The target was ribosome-binding factor A from Coxiella.

Target sequence: MKKRKWRESSDPGRATKRARQVADLIHHQLSYLLKKATGDPRLEKMLITAVELSSDLSQAKIFFTLEDSKSLPEVMVSLEKASGYLRHLLADAVALRQIPQLQFIYDFSIERGERLSQLIDQAVDSDKKLHQKTNE

Starting nanobody (VHH) binder, numbered sequentially along the chain: QVQLVESGGGLVQAGGSLRLSCGASGTISRFFLMGWYRQASGKQRELVASILKDGTAAYADSVKGRFTISRDNAKNTVYLQMNSLKPEDTAVYYCKATGQEGGIPVQYWGQGTQVTVSS

Computed backbone of the complex, before any changes:
């Protein structure tokens, strides 16, 4: 049986495209499941920022952030309780034969960007107050 | 390179206490989240407790009121005080640290320490 031999040639670019496509699918479906399907308000606050799949599709790194980083310990406890359930729901939602192991990783780089935006907004608001005072 | 080393495991009778320690080689002031996991034979690894750099902590329901996580940022060490131990607490306990290197999230695991609680 020869048909699979040529299709299984190790094209790194093709494997990377499949991993990216599956990662995008996981990103969208898992975001929905956390928001709508767990019933856990701590998980509903999660924002998935990226999904990285291993080239063999066995491991998925799920990067996420929170509005308040002080919630992180409770979120991690809730994720560990829900991990089997989330993998089950994900398997049903994406119709994959193999669901990767999920590794949730907090990404605080988004929080730093948000803080800088807040500091810029405060400076703009201060200029507005000075400008309004002048116009009166 | 960061290495996490657990210690304090051993054999203890039910109702007893143990204190686990996890020290990091290198600088762990960059770790914002540290935690303890455990894996009983034939079971999946589970989170026991986790703690932020500022001391904010959370616990699995199965250990609330019996276990206390704490950290000493100056010593780069996290602790798990385990009281009122039960045979169900028997497992290999792993330390995990989550932080950032060059803006990239990183995490490290220790090699584990065995805790055995006899009835």

All structures and effects on binding described here were computed, and none was measured in an experiment.

The first design carried the replacement P105->V in the binder's CDR3, where the proline had packed against the strand residues F63 and I105 of the target. With valine in place, the target was predicted to be engaged far more weakly than by the starting design. No reliable pose emerged. Valine is similarly small and nonpolar, so the proline ring may have mattered for its shape or for restraining the loop. The starting design was retained.

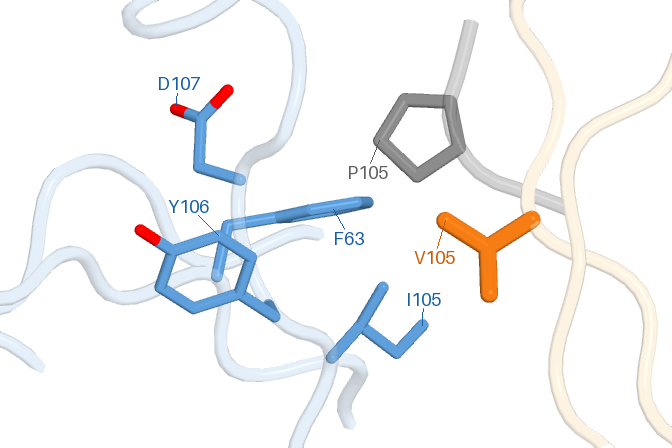
P105->V is shown near target F63, I105, Y106 and D107, with the old side chain in gray, the new one in orange and target residues in blue. These views use one predicted model apiece and draw its polar contacts as dashes; the text goes by what most predictions agree on, which may be fewer bonds.

Next, A58->N was introduced in CDR2, where the alanine had rested against P73 and E74 on a target helix. The computed outcome was a large decline in binding, and the binder could not be placed with confidence. A larger, polar side chain may not have fitted where a methyl group had sufficed. The replacement was dropped.

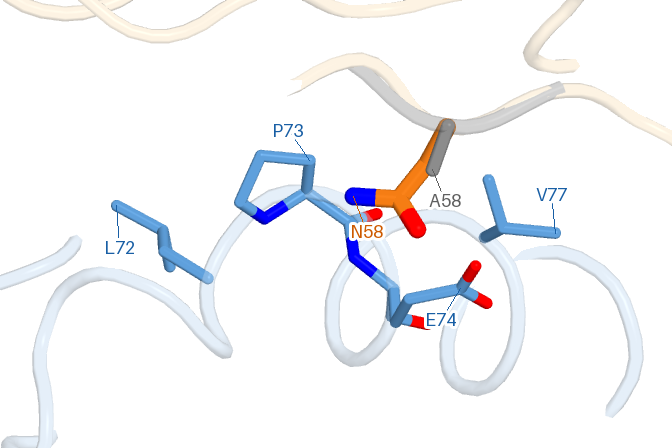
A58->N is overlaid on the earlier design's pose, near target L72, P73, E74 and V77.

The following design combined T98->S and Q100->E in CDR3. T98 had made no persistent contact, while Q100 had packed against target F108. The pair was expected to make binding stronger. S98 also lacked a steady contact, but E100 kept the packing on F108 and added a salt bridge to target R112. The backbone of binder G103 gained a hydrogen bond to the same arginine, while binder P105 lost its packing on target I105. The new charge pairing was a plausible source of the gain, although the replacements were not tested separately. Both were carried forward in what became the best design so far.

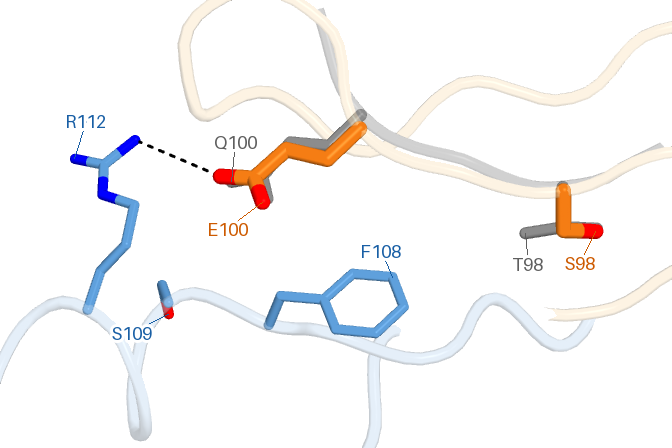
Q100->E and T98->S are shown with target F108, S109 and R112.

In CDR1, L33->A shortened a leucine that had packed against target L72. Relative to the best design so far, this design was predicted to bind far worse, and it yielded no dependable pose. Alanine was probably too short to maintain the hydrophobic contact between the leucines. L33 was kept.

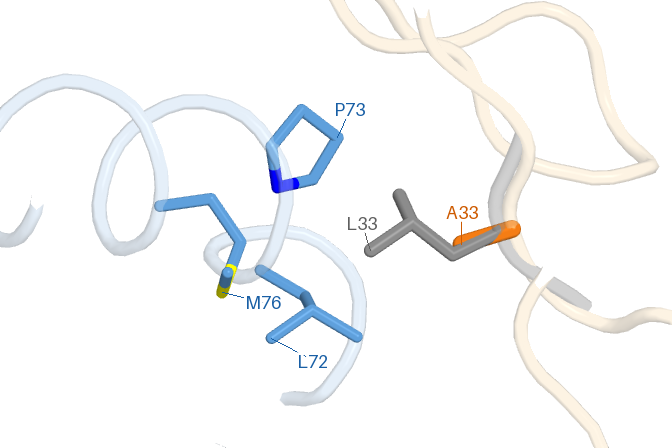
L33->A is overlaid on the earlier design's pose, near target L72, P73 and M76.

The replacement Y59->M altered a CDR2 residue that had only grazed target V77. With it in place, modelled binding was about as good as that of the best design so far. Methionine likewise only brushed V77, suggesting that this position contributed little to the interface. The hydrogen bond from the binder's G103 backbone to target R112 disappeared without evident cost. The replacement was not adopted.

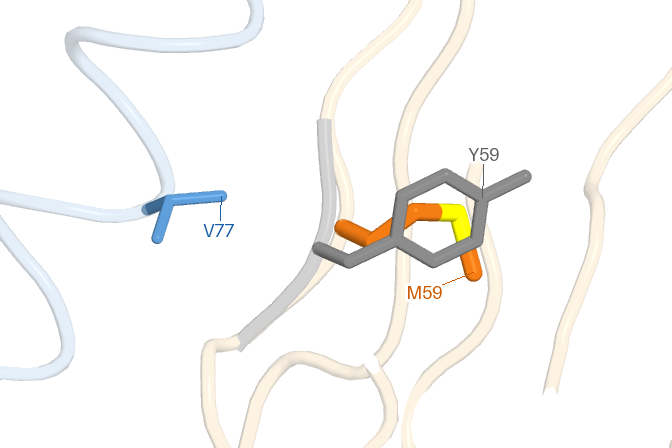
Y59->M is shown beside target V77.

Also in CDR2, S50->Y was made at a serine in marginal contact with target P73 and M76. The predicted outcome was a decline in binding. The tyrosine did pack against both residues, so the contacts alone did not explain the result. Its ring may have been too bulky to sit there without disturbing the surrounding fit. Serine was retained.

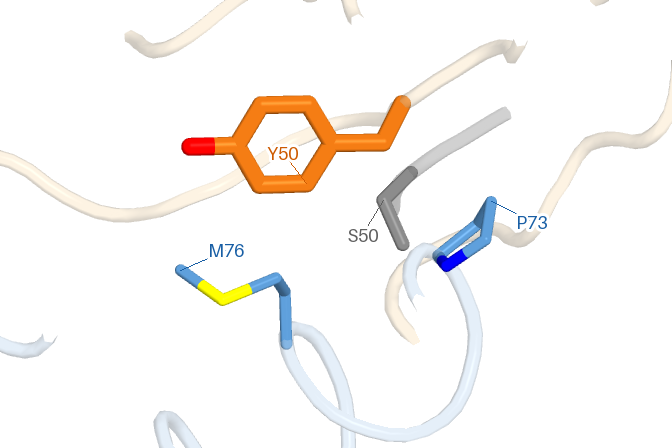
S50->Y is shown with target P73 and M76.

Two CDR3 glycines were then exchanged together, by G99->S and G102->A. G99 had lightly touched target F108, and G102 had had no steady contact. The calculations suggested that the pair made binding neither appreciably stronger nor weaker. Neither new residue held a contact with the target, consistent with small side chains being tolerated here but having nothing to grip. Neither was carried forward.

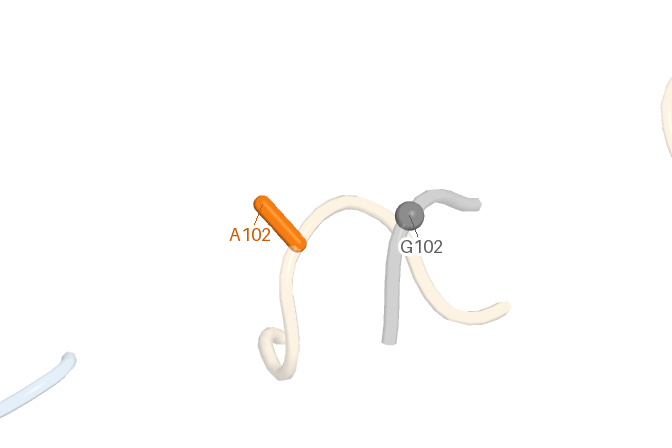
G102->A is shown, with no target residue close enough to be drawn.

The replacement T56->Y enlarged a CDR2 residue that had lain just within reach of target K70 and P73. Relative to the best design so far, predicted binding was far worse. The tyrosine nevertheless packed against target K70, P73 and E74 and formed a hydrogen bond with E74. Binder G103 lost its backbone hydrogen bond to target R112, but that loss had appeared harmless with Y59->M. The contacts therefore left the decline unexplained, and T56 was kept.

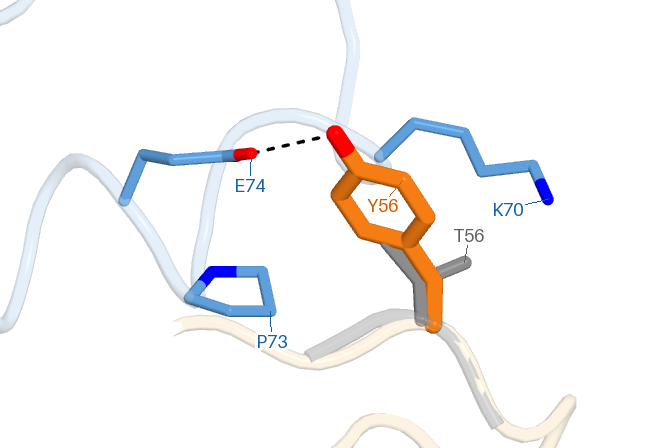
T56->Y is shown with target K70, P73 and E74.

Another design carried L33->S, at the CDR1 leucine that had packed against target L72. With serine in place, the target was predicted to be engaged far less well than by the best design so far. S33 scarcely reached L72. Elsewhere, binder S50 came to pack on target P73 and binder P105 on target D107, while binder Q107 lost a hydrogen bond to target Q103. As with alanine, the likely cause was the removal of a sizeable nonpolar side chain, for which the new contacts apparently did not compensate. The leucine stayed.

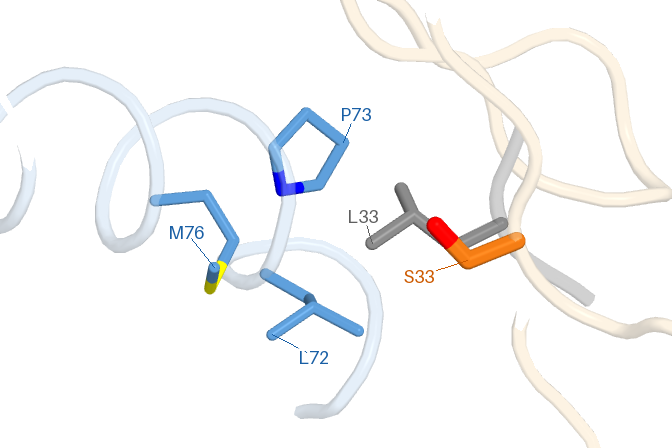
L33->S is shown near target L72, P73 and M76.

G103->D and P105->R were introduced together in the binder's CDR3. The glycine backbone had been hydrogen-bonded to target R112, and the proline had packed against target F63. The computed outcome was a steep decline in binding, with no trustworthy pose. Loss of the proline could have been sufficient, given the result with valine, but the effect of the aspartate could not be separated from it. Both replacements were discarded.

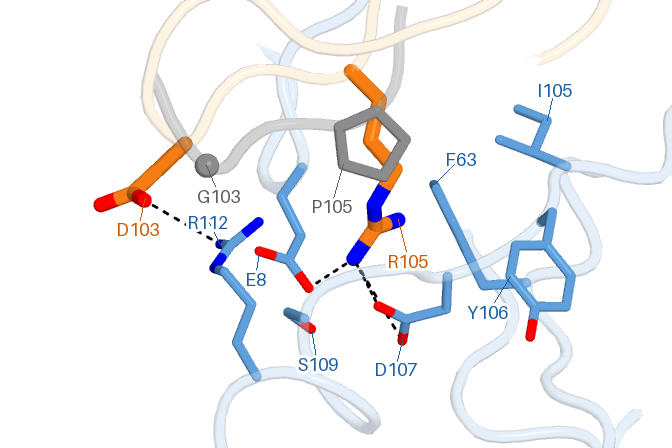
P105->R and G103->D are shown with target residues including F63, I105, D107 and R112.

The next design paired L33->F in CDR1 with A58->W in CDR2. The leucine had contacted target L72, and the alanine target P73 and E74. Together, the replacements were expected to make binding far weaker, and no confident placement was obtained. Tryptophan may have crowded the helix, as was suspected for asparagine at that position. Phenylalanine was not tried alone, so its suitability remained unknown. Neither replacement was kept.

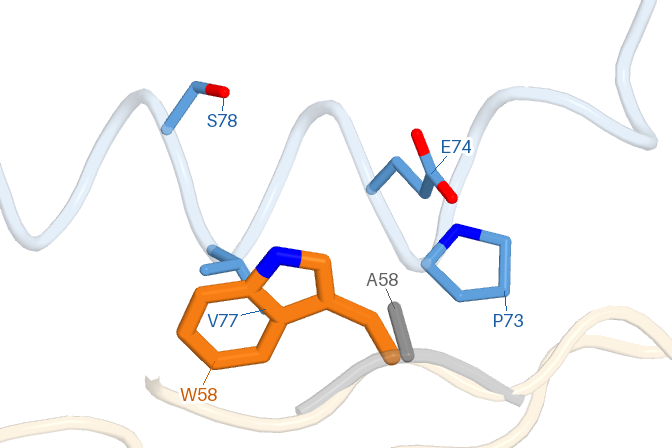
A58->W is overlaid on the earlier design's pose, near target P73, E74, V77 and S78.

In CDR1, F32->G removed an aromatic side chain that had packed against target F108. Relative to the best design so far, this design was predicted to bind better. G32 made only a glancing contact with F108, but the neighbouring binder L33 now packed against it. Binder P105 gained packing on target D107, and binder G103 lost its backbone hydrogen bond to target R112. Removing the ring may have let F108 settle against L33, and the flexibility of glycine may have helped the loop adjust. The replacement joined T98->S and Q100->E in the new best design so far.

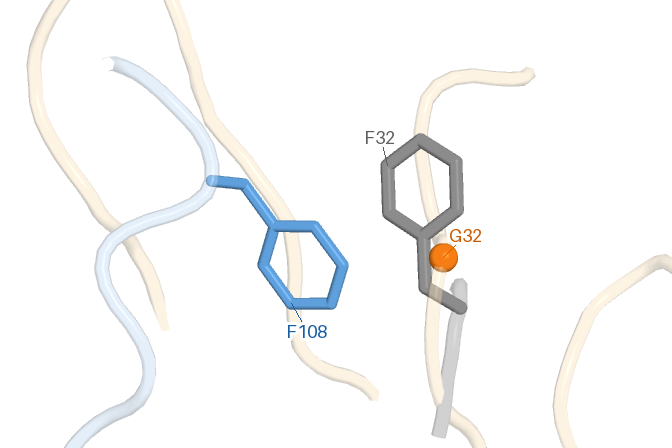
F32->G is shown with target F108.

The replacement E100->L altered the CDR3 glutamate that had packed on target F108 and formed a salt bridge with target R112. With leucine in place, modelled binding was weaker than that of the best design so far. L100 packed against target F108, S109 and R112 but could not pair with the arginine's charge. Together with the earlier gain when glutamate replaced glutamine, this suggested that a negative charge was worth more here than broader nonpolar contact. E100 was retained.

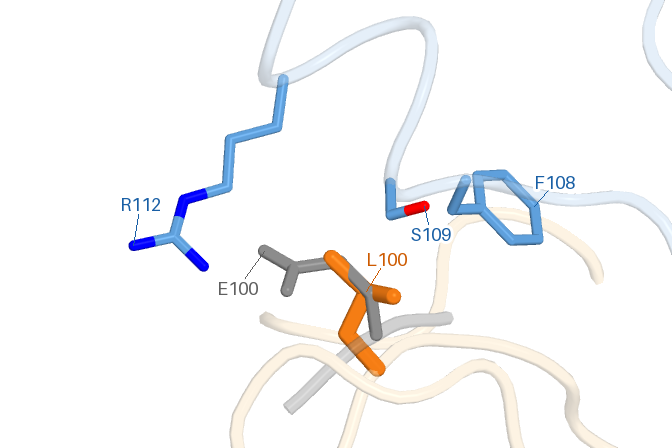
E100->L is shown with target F108, S109 and R112.

G102->W was then made in CDR3, at a glycine that by now lightly touched target R112. The predicted outcome was essentially no change in binding. The tryptophan formed no lasting contact with the target. Like the alanine tried there earlier, it probably pointed away from the interface. It was not adopted.

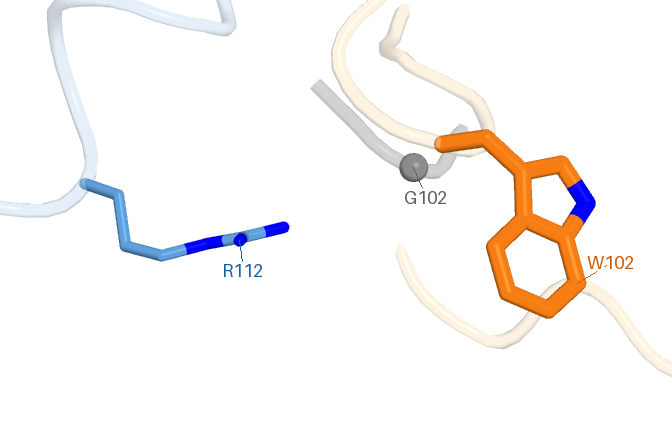
G102->W is shown with target R112.

The replacement G32->I put a branched side chain on the CDR1 residue that had only skimmed target F108. It was expected to make binding weaker than that of the best design so far. I32 packed against F108, but binder L33 and E100 both lost their packing on that residue. Isoleucine, like the original phenylalanine, appeared to keep L33 from reaching F108. Glycine was kept.

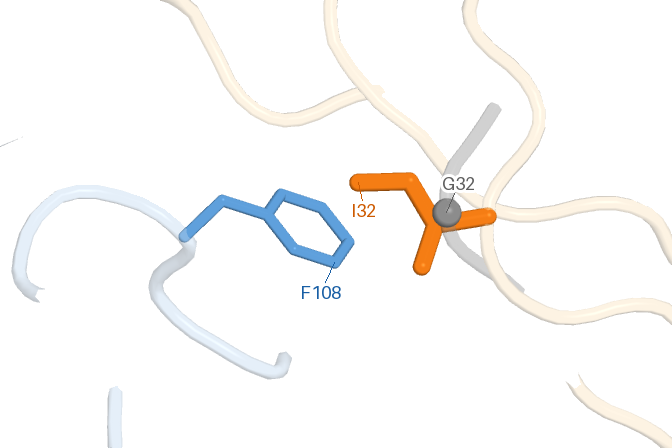
G32->I is shown with target F108.

The best design overall carried F32->G, T98->S and Q100->E. It was predicted to bind far better than the starting design, although its modelled interface was only moderately confident.

Final sequence: QVQLVESGGGLVQAGGSLRLSCGASGTISRFGLMGWYRQASGKQRELVASILKDGTAAYADSVKGRFTISRDNAKNTVYLQMNSLKPEDTAVYYCKASGEEGGIPVQYWGQGTQVTVSS

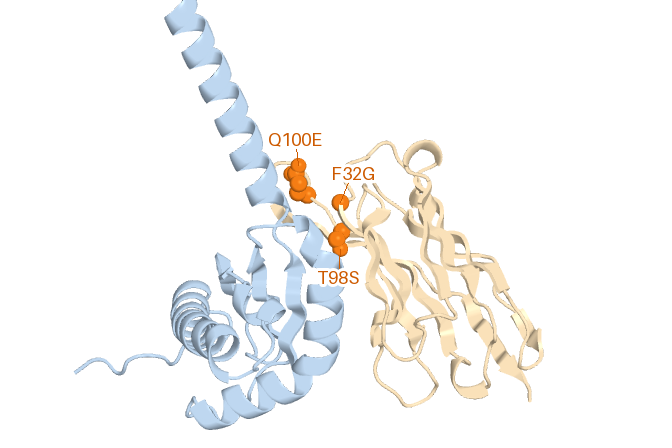
The final complex is shown with the target in pale blue, the binder in pale orange and the side chains that differ from the start as orange spheres.

Overall, the predictions favored a binder that met target L72 and F108 with a leucine at position 33, beside a glycine at 32 that left it room. They also favored a glutamate at 100, packed on target F108 and paired with R112, a proline at 105 against target F63 and D107, and an alanine at 58 against target P73 and E74. The remaining contacts were not probed by replacement: binder L47 lay on target M76, V77 and E80, with a backbone hydrogen bond to E80; binder L52 lay on target K70, L72 and P73; binder D61 formed a salt bridge with target K81; and binder Q107 packed on target I105.

The predictions disfavored shortening binder L33, replacing P105, enlarging A58, removing the charge at 100, and placing a bulky side chain at 32 or a tyrosine at 50 or 56. The replacements tried at 59, 99 and 102 made little difference. Added contacts alone were a poor guide, since several side chains that touched more of this target lowered predicted binding.